# Engineering a nanobody against a Fido domain-containing protein

The target is a Fido domain-containing protein from the Bacteroidota/Chlorobiota group: MIDLQIVEEYHNALIDQFGGNKGVRDIAGLEAALARPYMTFDQQDLYPTAIDKAAAVFESVIINHPFVDGNKRVAYLLLRLTLRDAHITMLASQIEKYDMAVSASMGHINFDQIKAWITQHSIKTQ

The starting design is a nanobody of 125 residues: QVQLVESGGGVVQPGRSLRLSCAASGSTFSIIIMGWYRQAPGKQRELVASILVDDGMTNYADSVKGRFTISRDNSKNTMYLQMNSLKPEDTAVYYCYAYATSGGRLVRGRLYNYWGQGTQVTVSS

Backbone model:
Amino acid sequence: MIDLQIVEEYHNALIDQFGGNKGVRDIAGLEAALARPYMTFDQQDLYPTAIDKAAAVFESVIINHPFVDGNKRVAYLLLRLTLRDAHITMLASQIEKYDMAVSASMGHINFDQIKAWITQHSIKTQ
Amino acid sequence: QVQLVESGGGVVQPGRSLRLSCAASGSTFSIIIMGWYRQAPGKQRELVASILVDDGMTNYADSVKGRFTISRDNSKNTMYLQMNSLKPEDTAVYYCYAYATSGGRLVRGRLYNYWGQGTQVTVSS
């Protein structure tokens, strides 16, 4: 349920102001990453919680690498916005975010470890 | 909806400093980019500085590099612009800017540019 056009707008704004090259390197990979959090099996959500969904979209953007540049930034942004929809606020420092994103991109942490990281660095607000 | 409130403007002599502040408030929103634009009389609004919320990366107009510093309090939705070595050509209305989602909903959220009301900075003898 993540709109492709909205994500492309995020990416364009990031590149326009902070540098890098625009463009989608792998449109199918981008579409797959945005669809993953909302996948079902036997009519049940594979990613039922907001943390599940945030970890799924983050991991898939990192792995699929769909943009020419800015994939880690888009991945983390989508993680944060997905959690915000459920009133979950991230409390991680810039160093902690960077270390997590790099670890995920190198394959050093898996989906379950990304979920644990989110849980350890977030708080439900309202 | 995001509300942006600037403060810190005023009249100063050339070579002096000012610090502008911008506080973001309102109902559910997620800020992606914050920044400062300025508009001098008879000129178009121009970017002065911006900051990416998640990693702190900054961007500056060439005319202010080395003199102005943008920063953000990560625990608050508050941004600052430290303006050193002010020149008469820095005279303008300075606008706080945010690029943010409305309502905080990724699926139904739209991206919006939010603007403050502006604060006057005047650099003159």
């Amino acid at each position: 349920m993540i709109d492709l056009q909205i994500v492309e707008e995020y990416h364009n704004a990031l590149i326009d102001q902070f540098g890098g090259n625009k463009g989608v390197r792998d449109i199918a990979g981008l579409e797959a990453a945005l669809a993953r959090p909302y996948m079902t099996f036997d009519q049940q959500d594979l990613y039922p919680t907001a943390i599940d969904k945030a970890a799924a979209v983050f991991e898939s953007v990192i792995i699929n690498h769909p943009f020419v540049d800015g994939n880690k930034r888009v991945a983390y942004l989508l993680l944060r916005l997905t959690l915000r929809d459920a009133h979950i606020t991230m409390l991680a420092s810039q160093i902690e975010k960077y270390d997590m994103a790099v670890s995920a991109s190198m394959g050093h942490i898996n989906f379950d470890q990304i979920k644990a990281w989110i849980t350890q660095h977030s708080i439900k607000t309202q | 909806q995001v509300q942006l409130v600037e403060s810190g403007g005023g009249v100063v002599q050339p070579g002096r400093s000012l610090r502008l502040s911008c506080a973001a408030s309102g109902s559910t929103f997620s800020i992606i980019i914050m920044g400062w634009y300025r508009q001098a009389p008879g000129k178009q609004r121009e970017l002065v500085a911006s900051i990416l919320v998640d990693d702190g990366m900054t961007n500056y107009a060439d005319s202010v590099k080395g003199r102005f510093t943008i920063s953000r309090d990560n625990s608050k939705n508050t941004m600052y612009l430290q303006m050193n070595s002010l020149k008469p050509e820095d005279t303008a209305v300075y606008y706080c800017y945010a690029y943010a989602t409305s309502g905080g909903r990724l699926v139904r959220g739209r991206l919006y540019n939010y603007w403050g009301q502006g604060t006057q900075v005047t650099v003159s003898s």

The nanobody sits against a mostly helical surface. Its CDR1 and CDR2 loops cover target Y10, L14, Q17, F18 and L77 and form salt bridges with target R73, R80 and K97, while CDR3 reaches the target's N-terminus and the stretch from L81 to D85. Residues are numbered sequentially along each chain, not by an antibody scheme. All structures and effects on binding described here are computed predictions, not laboratory measurements. Each trial modifies the working design, the best one found so far.

Trial 1. I31W/D54K/R105L alters all three loops. Binder D54 lies against target Y76 and pairs with R80 and K97, while the I31 and R105 backbones hydrogen-bond to target R80 and D85, respectively. Predicted affinity falls far below that of the working design, and the mutations are dropped. No reliable pose emerges. A lysine facing two basic residues is plausibly repelled, although the other mutations may share the blame.

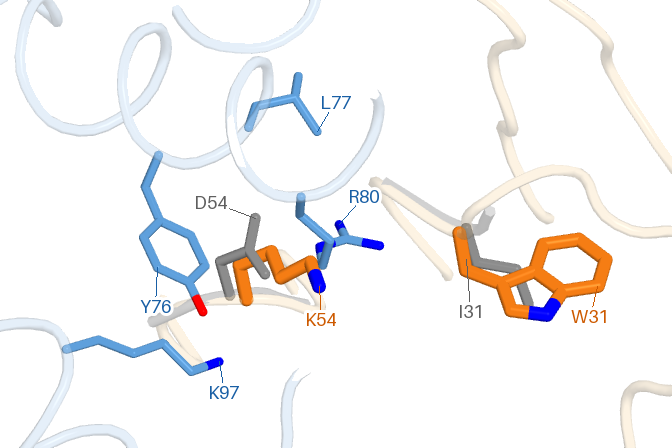
D54K and I31W laid onto the earlier pose, with old side chains gray, new ones orange, and target Y76, L77, R80 and K97 blue. These views use one predicted model apiece and draw its polar contacts as dashes; the text goes by what most predictions agree on, which may be fewer bonds.

Trial 2. M57V/L106H/G109M replaces a methionine on target F18, a leucine against target I2, L81 and T82, and a glycine grazing target I6. The modelled interface is about as good as the working design's, which is retained. V57 still meets F18, H106 adds hydrogen bonds to target T82 and D85, and M109 rests on I6 and L81. Extra contacts need not bring a net gain.

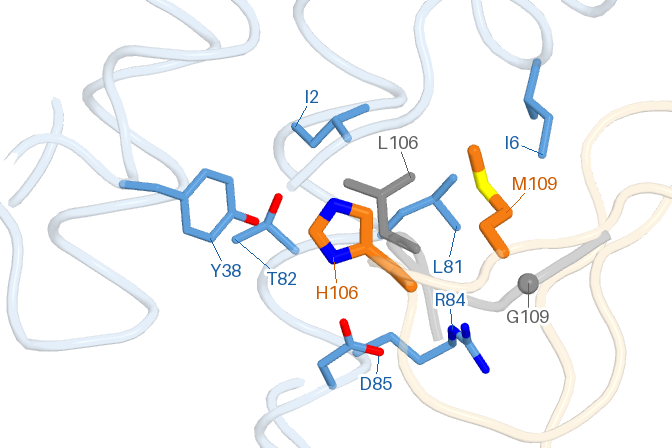
L106H and G109M near target I2, I6, L81, T82 and D85.

Trial 3. S50N/D54W/L111I changes the serine bonded to target Q17, the aspartate paired with target R80 and K97, and the leucine covering target I6, E9 and Y10. This binder is predicted to bind far more weakly and is discarded. It cannot be placed with confidence. Loss of the salt bridges is a plausible cause, but is not tested separately.

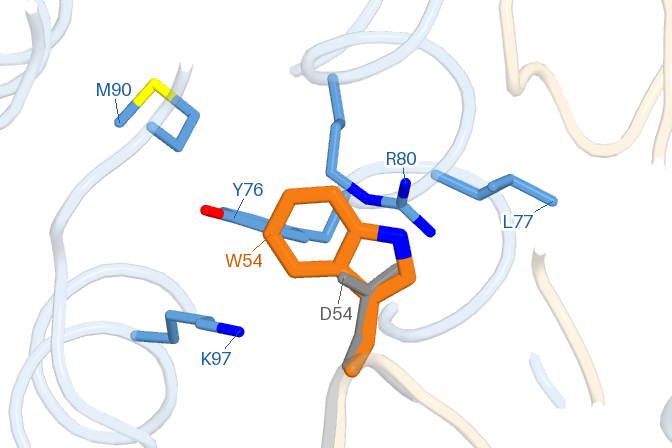
D54W laid onto the earlier pose, beside target Y76, R80 and K97.

Trial 4. D55E lengthens the acidic side chain that pairs with target R73. Computed affinity stands below that of the working design, so D55 stays. The glutamate keeps the salt bridge, and the binder backbone gains hydrogen bonds to target Q94. The contacts do not explain the decline.

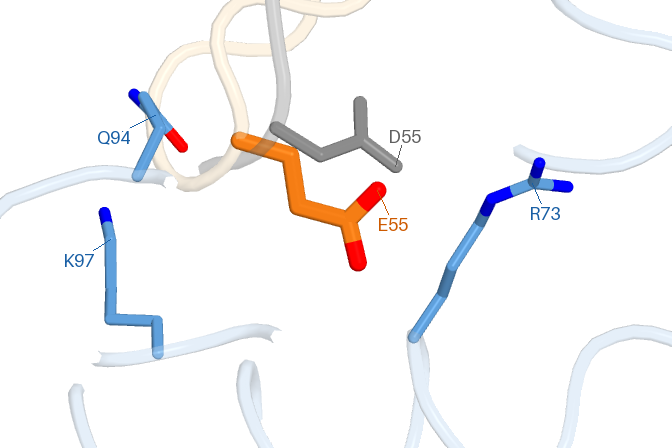
D55E with target R73, Q94 and K97.

Trial 5. T101L replaces a CDR3 threonine resting on target L81. The predicted interface is better, and this variant becomes the working design. L101 reaches target I6, while binder F29 and G104 gain contacts with target R84, and R105 with target D85. A longer, wholly nonpolar side chain probably suits this hydrophobic patch and may help the neighboring loops settle.

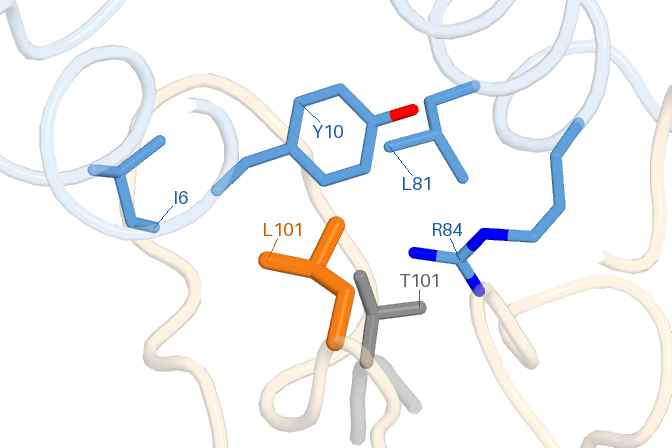
T101L among target I6, Y10, L81 and R84.

Trial 6. V107Y/G109A enlarges a valine on target M1 and the glycine at the edge of target I6. The variant is expected to bind about as strongly as the working design and is not adopted. Y107 only brushes target M1 and D3, and A109 remains marginal to I6, suggesting that the added bulk buries little surface.

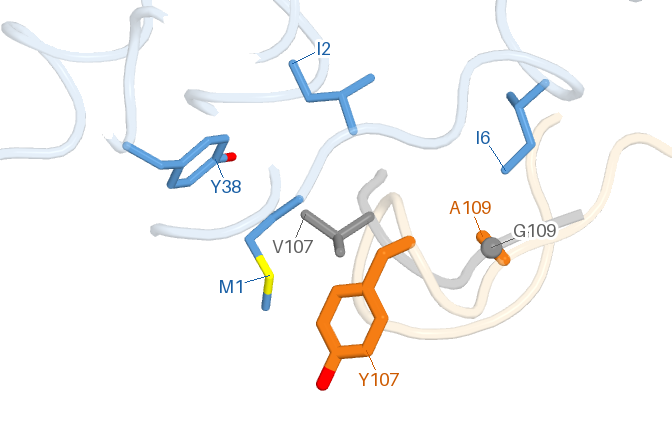
V107Y and G109A near target M1, I2, I6 and Y38.

Trial 7. V53I extends a CDR2 residue that scarcely reaches target R80. Predicted affinity stands roughly level with that of the working design, and V53 is kept. Isoleucine makes the same glancing contact, so its extra carbon apparently finds nothing to cover.

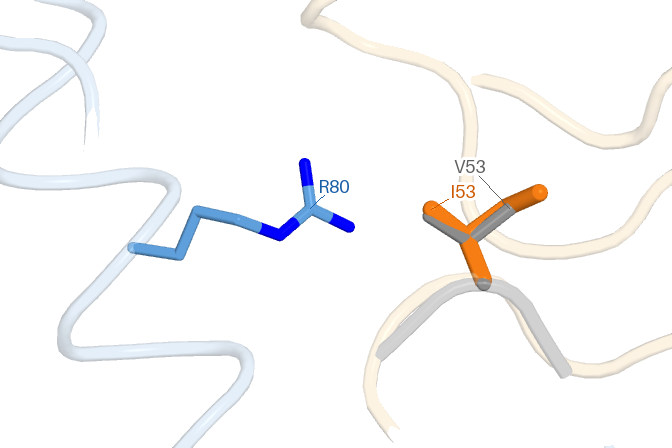
V53I beside target R80.

Trial 8. N59L/Y99V/R110Y replaces an asparagine that lies on target Q17 and F18 and bonds to the Q17 backbone, a tyrosine on target A13, and an arginine skimming target I6. The modelled interface is far worse, and the set is rejected. L59 keeps the packing but cannot form the hydrogen bond, and neither V99 nor Y110 holds a steady contact. Any of these losses could contribute.

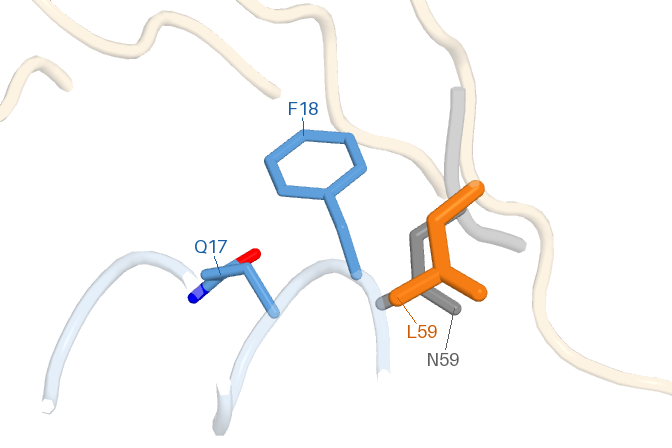
N59L with target Q17 and F18.

Trial 9. T58Y puts an aromatic ring where threonine lightly touches target F18. This binder is predicted to bind more weakly, so T58 remains. The tyrosine engages F18 no better, and the backbone bond from binder G104 to target R84 disappears. The cost may therefore be indirect.

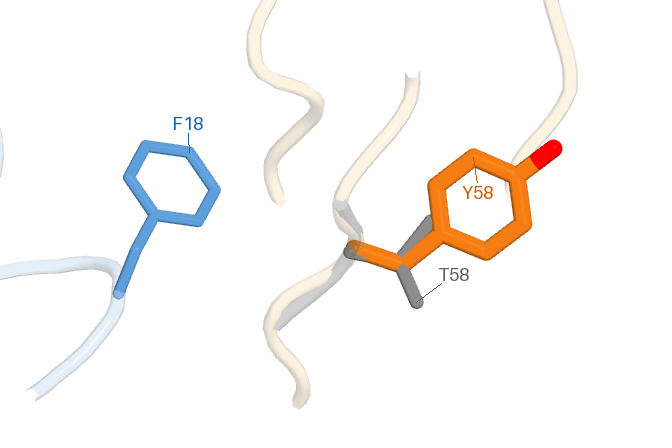
T58Y beside target F18.

Trial 10. F29Y/G104R changes a phenylalanine lying on target R84 and T89 and a glycine whose backbone bonds to R84. Computed affinity rises above that of the working design, and both mutations are carried forward. Y29 keeps the ring contacts, adds packing against target R80 and hydrogen-bonds to the backbone of target M90. R104 makes little contact, and binder G103 takes over the bond to R84. The new hydroxyl is an attractive explanation, but the two mutations cannot be separated.

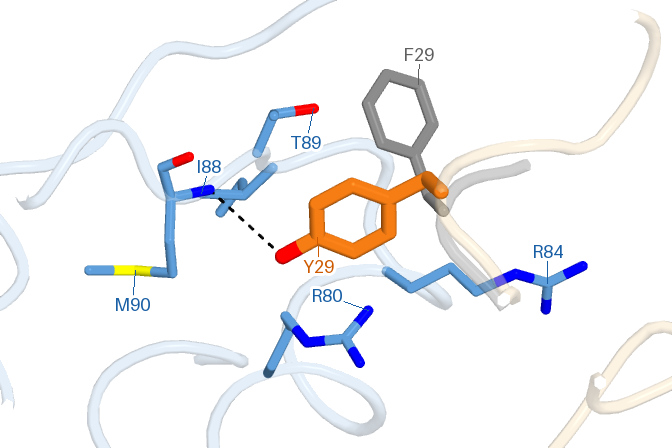
F29Y with target R80, R84, T89 and M90.

Trial 11. I33V/V107S shortens an isoleucine on target Q17 and F18 and replaces the valine on target M1 with a polar residue. The predicted interface is worse than the working design's, and neither mutation is kept. V33 retains F18 but loses Q17, while S107 still meets M1. Reduced nonpolar surface at either site could be responsible.

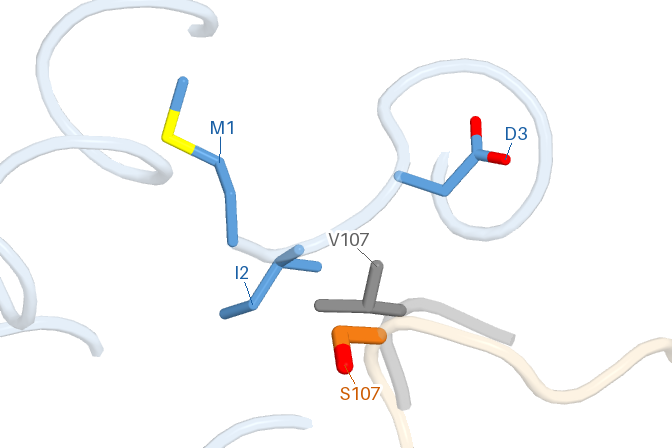
V107S near target M1, I2 and D3.

Trial 12. S30G/M57D/R105S changes the methionine on target F18 and two residues in faint contact with the target, S30 at R84 and R105 at D85. This binder is expected to bind more strongly and becomes the working design. D57 stays on F18 and adds a salt bridge to target R73, S105 hydrogen-bonds to D85, and G30 grazes target L81. Binder Y99 and L101 also gain contact with target Y10. Better charge pairing may help, though the gain belongs to the three mutations together.

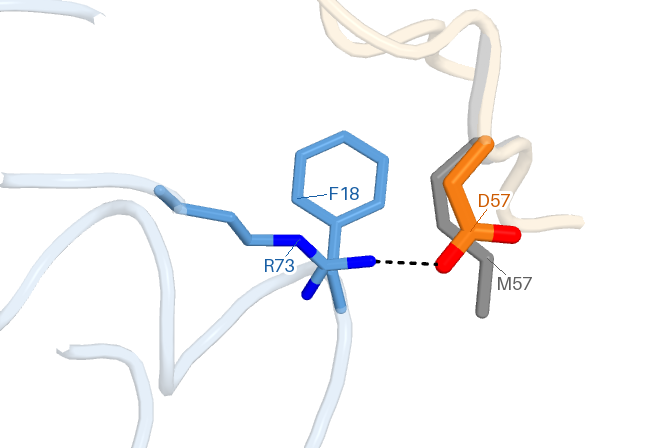
M57D with target F18 and R73.

Trial 13. S50H places a ring where a small hydroxyl bonds to target Q17. Predicted affinity stands far below that of the working design, so S50 stays. Histidine still bonds to Q17 and also presses against it and target F18, but binder I33, N59 and L101 lose packing with target A13, Q17 and Y10, respectively. The larger residue probably crowds a closely fitted site.

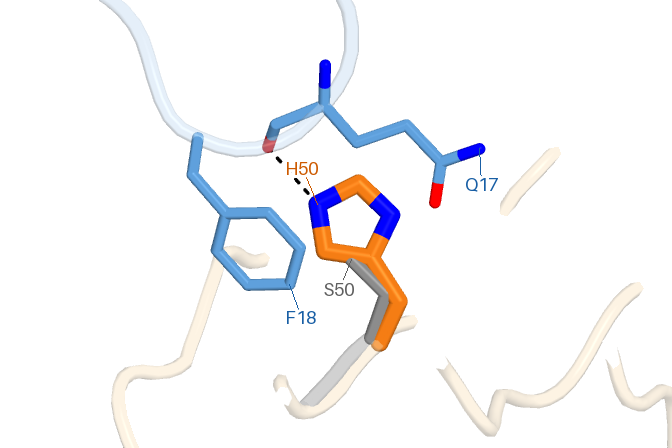
S50H beside target Q17 and F18.

Trial 14. I33L/G109S alters an isoleucine now spanning target A13, L14, Q17 and F18, along with the glycine near target I6. The modelled interface is far worse, and the pair is dropped. L33 holds only Q17, and S109 adds no contact. The pose shifts, breaking hydrogen bonds to target R80 and Q17. Isoleucine's branching may matter at position 33, though the serine could also contribute.

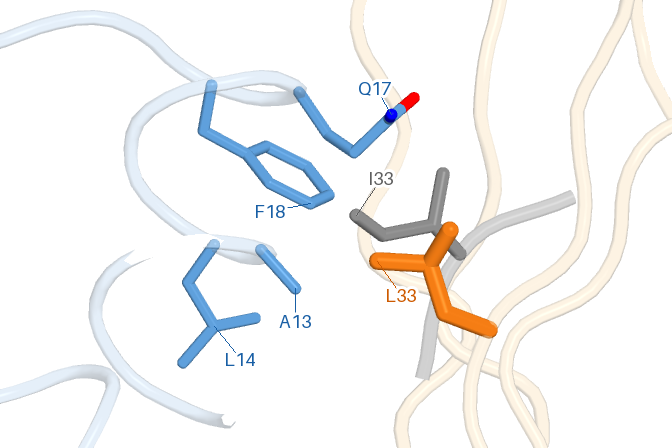
I33L among target A13, L14, Q17 and F18.

Trial 15. I32D introduces a charge where isoleucine covers target Y10 and L77. The variant is predicted to bind far more weakly and is rejected. D32 hydrogen-bonds to Y10 and forms salt bridges with target R80 and R84, but leaves L77. The pose moves, and binder Y29 and I31 lose their backbone bonds to R80. The new ion pairs apparently cannot repay the loss of hydrophobic fit.

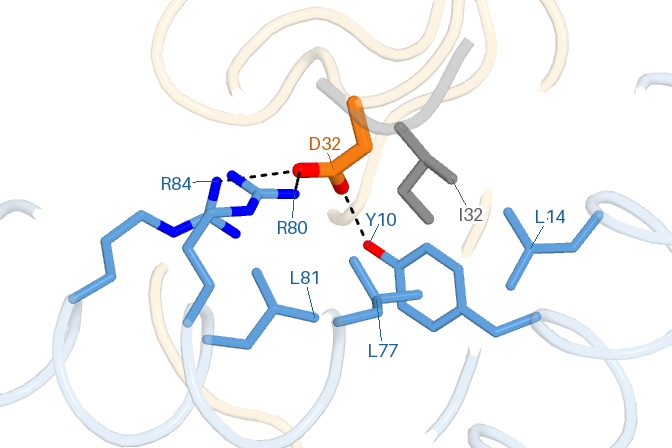
I32D with target Y10, L77, R80 and R84.

Trial 16. I33V/D54T/S105L changes the isoleucine on target A13, L14, Q17 and F18, the aspartate engaging target Y76, R80 and K97, and the serine bonded to target D85. Computed affinity falls far below that of the working design, which is retained. In a shifted pose, V33 touches only Q17, T54 meets R80 without a salt bridge, and binder D55 parts from target R73. New packing by L105 against target I2 and L81 seems insufficient to compensate.

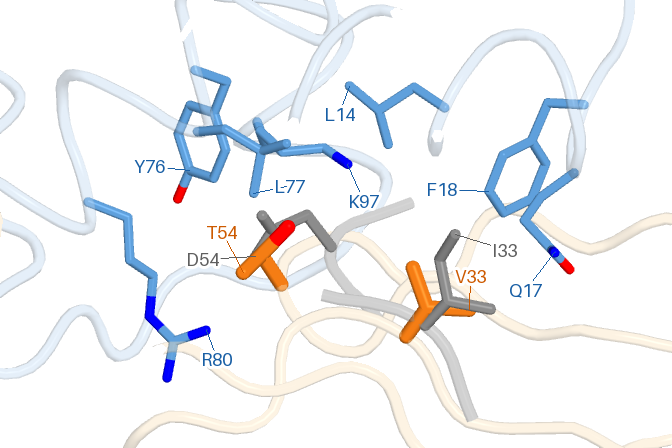
D54T and I33V near target L14, Q17, F18, Y76, R80 and K97.

Trial 17. G109I adds a branched side chain to the glycine bordering target I6. The predicted interface is far worse, and G109 stays. I109 merely skims target I6 and R84, while binder Y99 and L101 lose target Y10 and binder I33 loses target A13. Methionine and alanine appear tolerated here in earlier combinations, so the difficulty may be branching close to the backbone more than size.

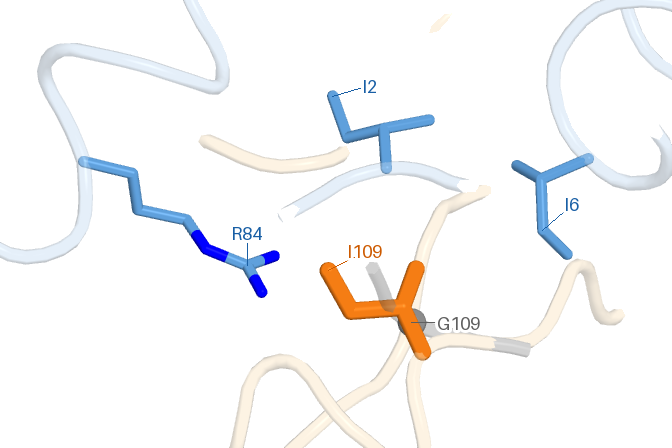
G109I near target I2, I6 and R84.

The best design is that of trial 12, which carries F29Y/S30G/M57D/T101L/G104R/R105S. It has a confidently modelled interface and is predicted to bind far better than the starting design.

Its sequence is: QVQLVESGGGVVQPGRSLRLSCAASGSTYGIIIMGWYRQAPGKQRELVASILVDDGDTNYADSVKGRFTISRDNSKNTMYLQMNSLKPEDTAVYYCYAYALSGRSLVRGRLYNYWGQGTQVTVSS

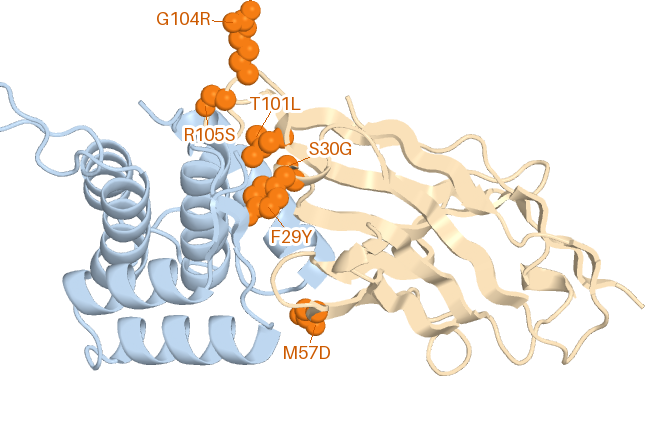
The final complex, with the target pale blue, the binder pale orange and the side chains that differ from the start as orange spheres.

Against this target, the predictions favor a closely fitted nonpolar center. Binder I32 covers target Y10 and L77, and binder I33 and L52 surround target L14 and F18. In CDR3, Y99, L101, L106 and L111 extend the cover over target I6, Y10, A13 and L81, with T101L the only mutation shown to improve predicted binding on its own.

Around that center, the predictions favor short acidic residues facing basic ones: binder D54 at target R80, and D55 and D57 at target R73. Small polar residues, S50 and N59, suit target Q17. The CDR1 backbone holds target R80, while binder Y29 lies on target R84 and S105 bonds to target D85. Several of these preferences rest only on combined mutations or modelled contacts.

Single mutations argue against aspartate at binder position 32, histidine at 50, glutamate at 55, tyrosine at 58 and isoleucine at 109, and every combination that replaces I33 or D54 is also predicted to weaken binding. New contacts are best sought where they leave the existing packing and pose intact.